Target, a P-II family nitrogen regulator from Enterococcus: MSYEAIFIIVNKEKLDAVLEAAEKAGSTGGTIIHGRGVGSAVKSKLFDLPIEPEKEIILILSEEEKTAAIVEAVDQEMNAEKDFSGVVFVMPVNETRGLFTK

Starting design, a 71-residue minibinder: GKVGNATEPLPLIPDDADVDGDAYFYPTDDPNVEIFEITLTDSDGTTYLLKFKLTWDDDGNLTVDAESEEI

A model of the two together, with the target as the first chain:
Amino acid sequence: MSYEAIFIIVNKEKLDAVLEAAEKAGSTGGTIIHGRGVGSAVKSKLFDLPIEPEKEIILILSEEEKTAAIVEAVDQEMNAEKDFSGVVFVMPVNETRGLFTK
Amino acid sequence: GKVGNATEPLPLIPDDADVDGDAYFYPTDDPNVEIFEITLTDSDGTTYLLKFKLTWDDDGNLTVDAESEEI
């Protein structure tokens, strides 16, 4: 069984809706990480927002066969309104715990 | 929303249900390149640094380069 790491970056207002979409698509859980911008008033392309809102990151470890469904559901939820509200990307994972550097 | 493409696998990630973390977003001199860092701490107190370079092309496609290490 192979796993992938799904990273979802959204405005705080969208967190609950995105989590629900991921759960309905097969996610069994996730880690919520609170994100903060560092630096000046340069507009971030990551969120394409003129104001620096609070950002939340969801980290989901997904079975490889479930990843596509989870990503599709999350992407649809993030695009449910006319504004751009988030980014999702997937990283294959070599190991799921601290063995790489030791 | 945008769906990014990874160029390399992450070498390491905790799978502990009690993982806690903080993230920071940094602009760079290139408006198409942003840095995204996550610090994760598992239930044993081991801390991991995940560093992502987010690159946007002219069509708006996202490419993600990543590395991780225990710190």

The site was a largely hydrophobic face of the target's sheet, including Phe7, Ile9, Ile33, Ile57, Phe89 and Met91. The binder covered it and paired its backbone with the flanking target segments, His34 to Val38 and Gly86 to Arg97. All structures and effects on binding were computed from modelled interfaces, not measured.

The first mutant changed loop proline 9 to lysine and, in strand 3, aspartate 22 to glutamate and alanine 23 to leucine. Predicted binding was about the same. Lys9 hydrogen-bonded to target Asn94, and Leu23 reached target Gly35 and Ile57 but lost the backbone bond to His34. The binder shifted, apparently trading old contacts for comparable ones, and the starting design remained the incumbent.

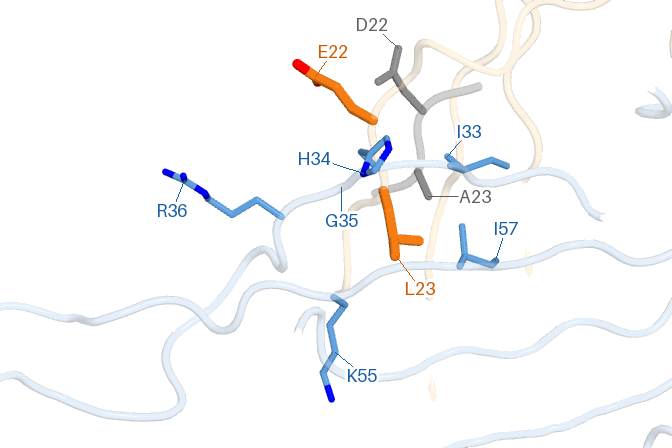
Alanine 23 to leucine and aspartate 22 to glutamate beside target Ile33 to Arg36 and Ile57, with old side chains gray, new ones orange and target residues blue. Only one of the repeated predictions is pictured each time, with dashes for its possible hydrogen bonds; the text counts only contacts that most of the models share.

Three loop changes, proline 11 to aspartate, aspartate 15 to asparagine and valine 19 to leucine, strengthened predicted binding. Asp11 hydrogen-bonded to target Asn94 and paired with the Glu95 backbone, plausibly because it has the amide hydrogen that proline lacks. Asn15 exchanged target Thr96 for contact with Leu61 and backbone bonds to Arg97 and Leu99, while Leu19 stayed against target Thr31. This mutant became the incumbent.

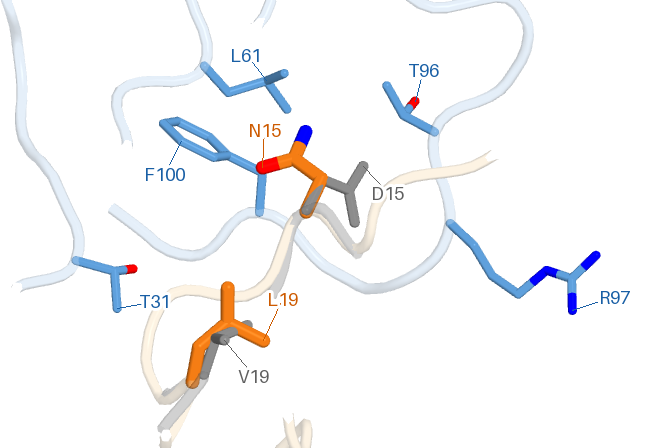
Aspartate 15 to asparagine and valine 19 to leucine, with target Thr31, Leu61, Thr96 and Arg97.

With loop aspartate 16 changed to glutamate, isoleucine 38 to arginine in strand 4 and leucine 50 to glycine in strand 5, computed binding fell sharply. No reliable bound arrangement emerged. Ile38 and Leu50 had both covered target Phe7, so a charge and a cavity over that ring were likelier causes than the peripheral change at 16.

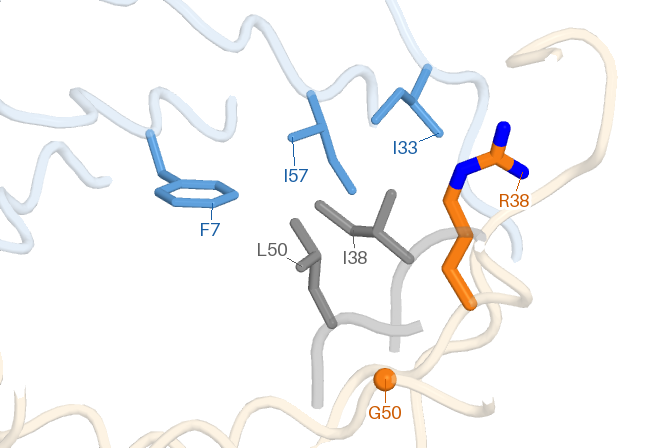
Isoleucine 38 to arginine and leucine 50 to glycine, with target Phe7, Ile33 and Ile57.

The calculation disfavored terminal glycine 1 to alanine combined with leucine 40 to lysine in strand 4. Ala1 lost the backbone hydrogen bond to target Asn79, and neighboring Val3 left target Asp75. Lys40 abandoned target Ile33, a poor partner for a charged group. Either change could have been responsible.

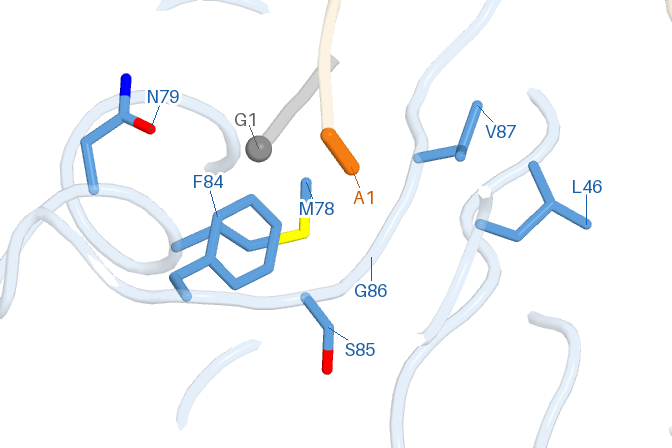
Glycine 1 to alanine near target Asn79, Phe84 and Gly86.

Leucine 12 to alanine in strand 2, with asparagine 15 to aspartate and alanine 17 to aspartate in the following loop, left computed binding essentially level. Ala12 only grazed target Glu95 and Arg97, while Asp17 reached target Phe100. Asp15 kept its hold on target Leu61 and Arg97, suggesting that those contacts did not require asparagine. The incumbent stayed.

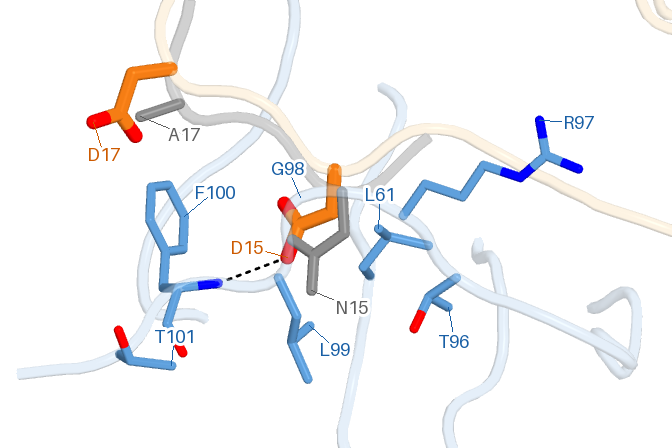
Asparagine 15 to aspartate and alanine 17 to aspartate, with target Leu61 and Thr96 to Thr101.

The loop changes glutamate 8 to leucine and proline 9 to lysine, with isoleucine 13 to leucine in strand 2, weakened predicted binding. Leu8 gained target Phe7 and Met91, but Leu13 lost isoleucine's contacts with target Leu59, Val93 and Thr96 and its backbone bonds to Glu95 and Arg97. Lys9 had appeared earlier without a net penalty, which pointed toward position 13, where β-branching may help hold the strand in place.

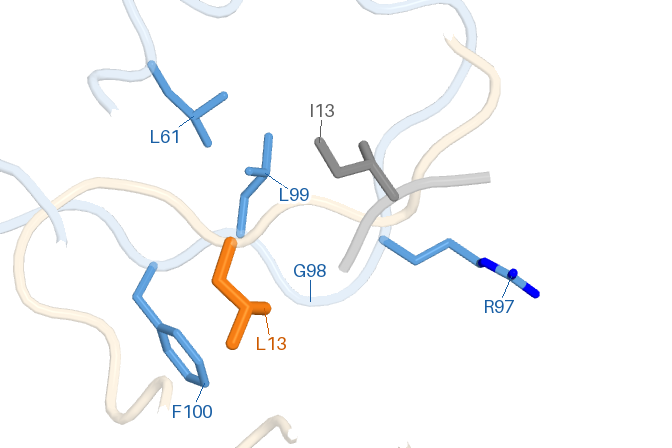
Isoleucine 13 to leucine, with the old binder laid onto the new pose, near target Leu61 and Arg97 to Phe100.

Predicted binding hardly moved with valine 3 to leucine in strand 1, loop proline 9 to isoleucine and tyrosine 26 to alanine in strand 3. Leu3 kept target Val88 but lost Val71 and Asp75, and Ala26 released target Val38. Ile9 added contact with target Val93, perhaps compensating. The changes were not kept.

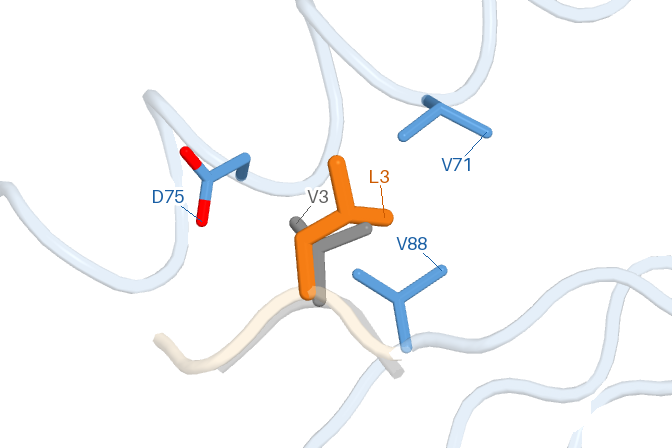
Valine 3 to leucine, with target Val71, Asp75 and Val88.

Lysine 2 to serine in strand 1, with aspartate 22 to glutamate and tyrosine 24 to glutamate in strand 3, was favored by the calculation and became the incumbent. Ser2 preserved the backbone bonds to target Gly86 and Val88. Neither glutamate made firm contact, but binder Phe25 gained target Arg36, and binder Ile38 gained Ile57. Added negative charge near Arg36 may have helped, although no salt bridge appeared.

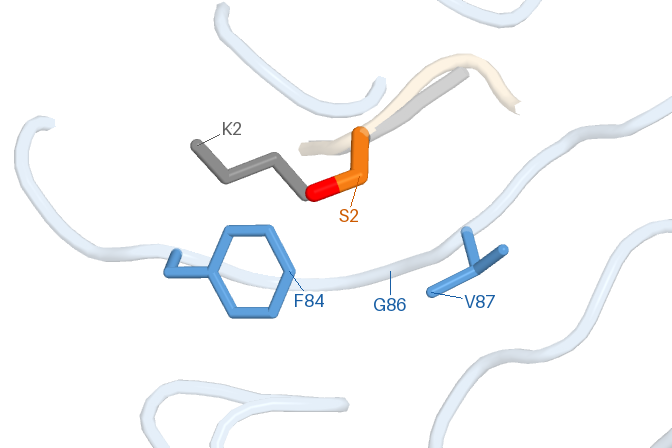
Lysine 2 to serine beside target Phe84, Gly86 and Val87.

Computed binding went up with leucine 12 to valine in strand 2 and alanine 66 to glycine in strand 6. Val12 retained target Arg97 while losing Glu95. Gly66 largely withdrew from target Met91, which binder Phe52 now contacted. Valine's preference for strands and extra room around Met91 were both possible explanations. The pair was carried forward.

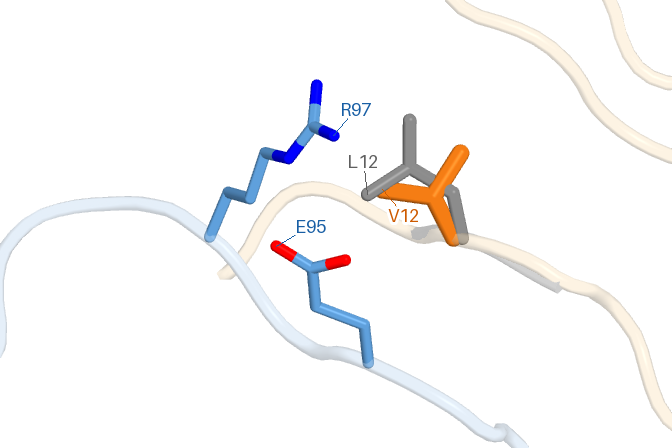
Leucine 12 to valine beside target Glu95 and Arg97.

The next mutant combined glutamate 22 to aspartate, glutamate 34 to histidine in strand 4 and glutamate 70 to phenylalanine in strand 6. Its predicted binding was weaker. His34 did not reproduce glutamate's hydrogen bonds to target Ser44 and the Lys45 backbone, and Phe70 lay against target Arg97 but could not form the former salt bridge. Asp22 remained marginal, so the lost polar bonds seemed the likelier cause.

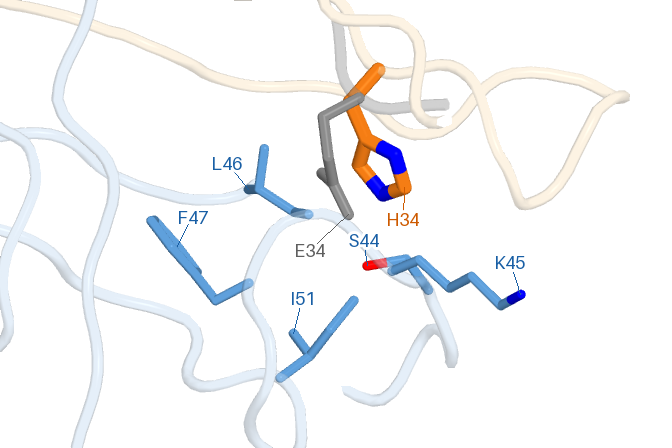
Glutamate 34 to histidine, with target Ser44 to Phe47 and Ile51.

Proline 9 to alanine, phenylalanine 52 to tyrosine in strand 5 and leucine 62 to alanine in strand 6 were strongly disfavored by the calculation. Tyr52 kept target Met91 but lost Phe7 and Phe89, probably because a hydroxyl suited that aromatic cluster poorly. Ala9 lost target Asn94, as did binder Asp11. Position 62 only brushed target Val87 before and after.

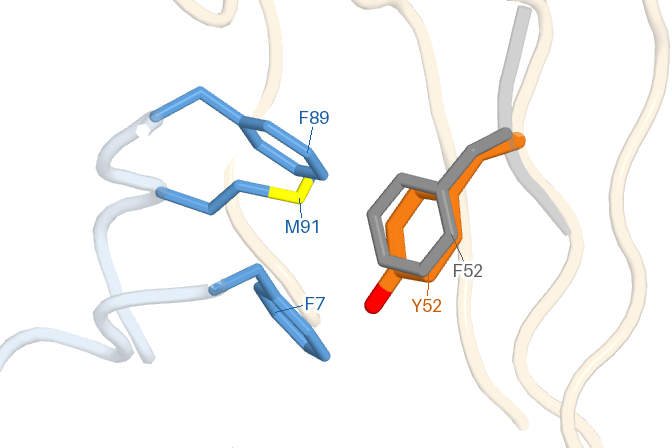
Phenylalanine 52 to tyrosine, with target Phe7, Phe89 and Met91.

Changing proline 14 to isoleucine in strand 2, loop proline 31 to glutamine and glutamate 34 to asparagine lowered computed binding. Ile14 gained target Leu61, and Gln31 kept a backbone bond to target Lys45. The shorter, neutral Asn34 still bonded to target Ser44 but lost Lys45 and Leu46. Binder Asp11 also lost its hydrogen bond to target Asn94.

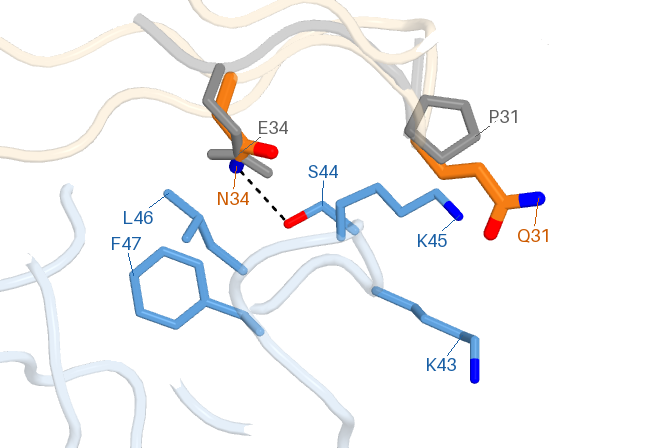
Glutamate 34 to asparagine and proline 31 to glutamine, with target Lys43 to Phe47.

Predicted binding was much weaker for valine 3 to threonine, glutamate 22 to aspartate and leucine 40 to glycine. Thr3 kept only target Val88, but so had Leu3 without a net penalty, and Asp22 altered little. Gly40 left target Ile33 uncovered, as Lys40 had, suggesting that this edge of the hydrophobic face needed a nonpolar partner.

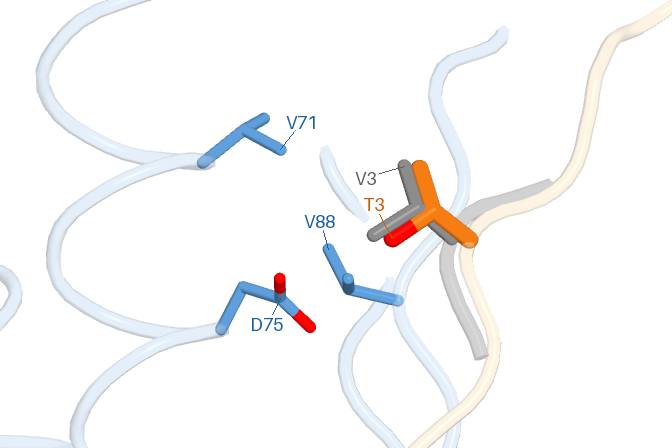
Valine 3 to threonine, with target Val71, Asp75 and Val88.

A mutant carrying glycine 1 to leucine, serine 2 to methionine, glutamate 34 to glutamine and leucine 62 to alanine was predicted to bind more weakly. The binder's first strand loosened: Leu1 lost the bond to target Asn79, Met2 lost that to Gly86, and Val3 left Asp75 and Val88. Gln34 kept target Ser44 and gained Phe47 but, like histidine and asparagine, missed the Lys45 backbone bond. Ala62 lost its faint contact with target Val87.

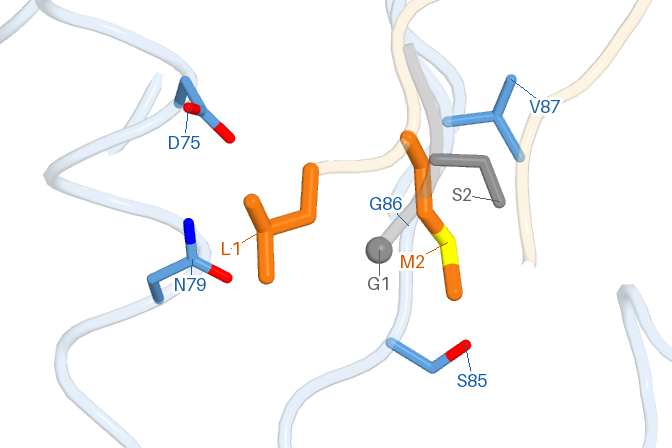
Glycine 1 to leucine and serine 2 to methionine, with the old binder laid onto the new pose, near target Asp75, Asn79 and Gly86.

Glycine 4 to alanine and asparagine 5 to tyrosine in strand 1, loop alanine 17 to proline and isoleucine 35 to glutamate in strand 4 together raised computed binding. Ala4 and binder Ala6 formed backbone bonds to target Val90, while Tyr5, replacing an unengaged residue, covered target Val71 and Val90. Pro17 moved from target Lys102 to Leu99 and Phe100, and Glu35 stayed outside the interface. Longer strand pairing and added nonpolar burial probably both contributed. This mutant became the incumbent.

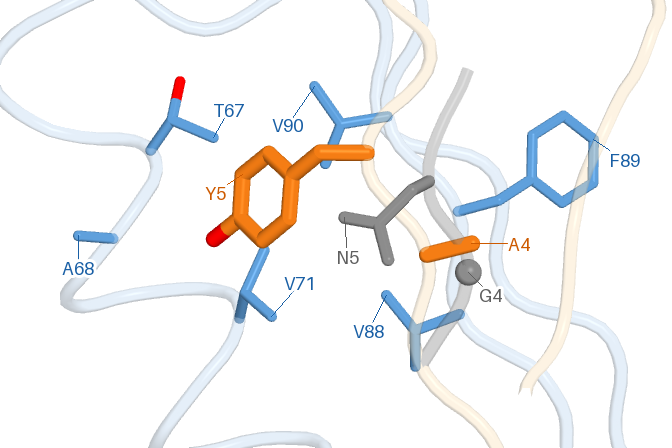
Glycine 4 to alanine and asparagine 5 to tyrosine, with target Val71 and Val88 to Val90.

Glutamate 24 to tyrosine and phenylalanine 25 to leucine in strand 3, phenylalanine 36 to arginine in strand 4 and leucine 62 to valine greatly weakened predicted binding. Tyr24 regained target Arg36, and Val62 remained marginal. Leu25, however, lost target Ile9, Lys55 and Ile57 and the backbone bonds to Arg36 and Val38. Arg36 of the binder lost target Ile57 and Phe89. Removing both rings probably emptied this end of the hydrophobic interface.

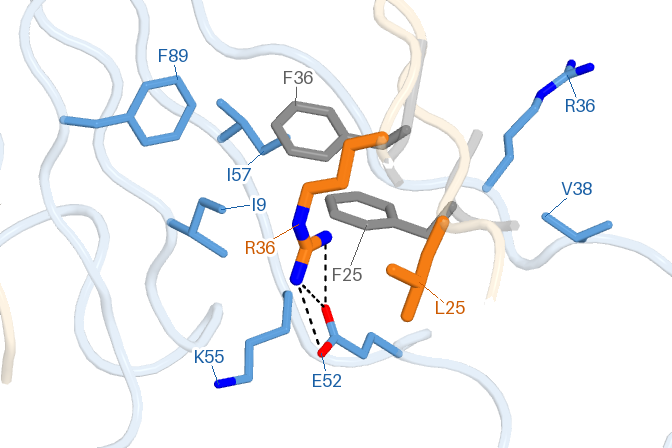
Phenylalanine 25 to leucine and phenylalanine 36 to arginine, with target Ile9, Arg36, Val38, Ile57 and Phe89.

The calculation was indifferent to lysine 51 to arginine in strand 5, glutamate 67 to threonine in strand 6 and terminal isoleucine 71 to glutamine. None of these positions engaged the target before or after, and the incumbent was retained.

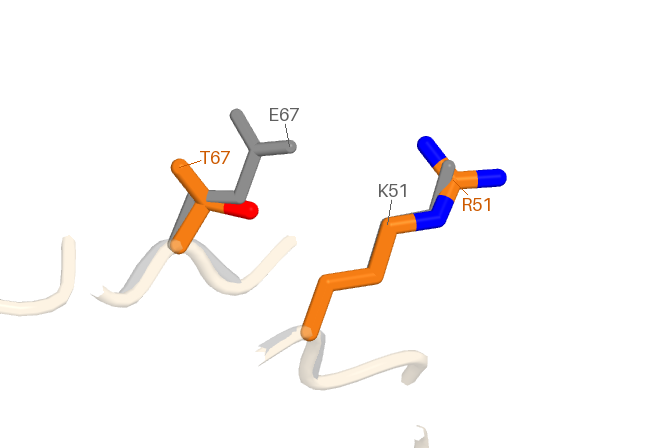
Lysine 51 to arginine and glutamate 67 to threonine, with no target residue close enough to be drawn.

The best design was the mutant that introduced Ala4, Tyr5, Pro17 and Glu35. Its modelled interface was confident, and its predicted binding was far stronger than that of the starting design.

Final design: GSVAYATEPLDVIPNDPDLDGEAEFYPTDDPNVEEFEITLTDSDGTTYLLKFKLTWDDDGNLTVDGESEEI

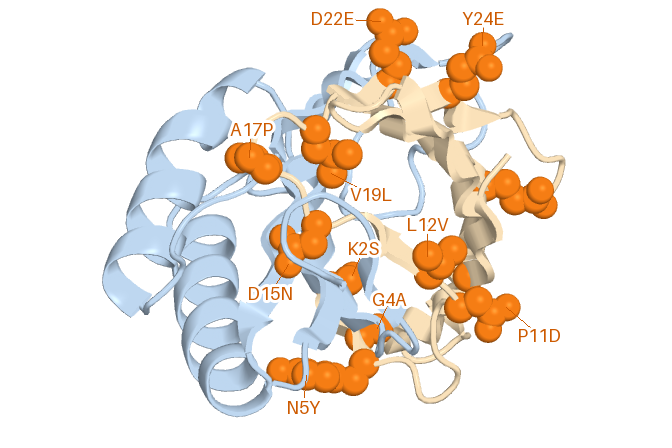
The final complex, with the target pale blue, the binder pale orange and side chains that differ from the start as orange spheres.

Since changes always came in groups, preferences at single positions remained inferences. The predictions favored a nonpolar binder face: Phe25 and Phe36 over target Ile9 and Ile57, Ile38, Leu50 and Phe52 around target Phe7, and Leu40 on target Ile33. Mutants placing charge, a hydroxyl or glycine at these positions were disfavored.

At the edges, the predictions favored extended backbone pairing. Binder residues 2 to 6 ran along target Gly86 to Val90, with glycine at position 1 and an aromatic Tyr5 over target Val71. Binder Asp11, the β-branched Ile13 and Asn15 followed target Asn94 to Phe100. Carboxylates were preferred at binder position 34, near the target's Ser44 to Phe47 loop, and at 70, opposite target Arg97. Mutants that shortened binder Leu62 were also disfavored, though its slight contact did not explain why. Binder positions 51, 67 and 71, away from the target, tolerated the polar replacements tried.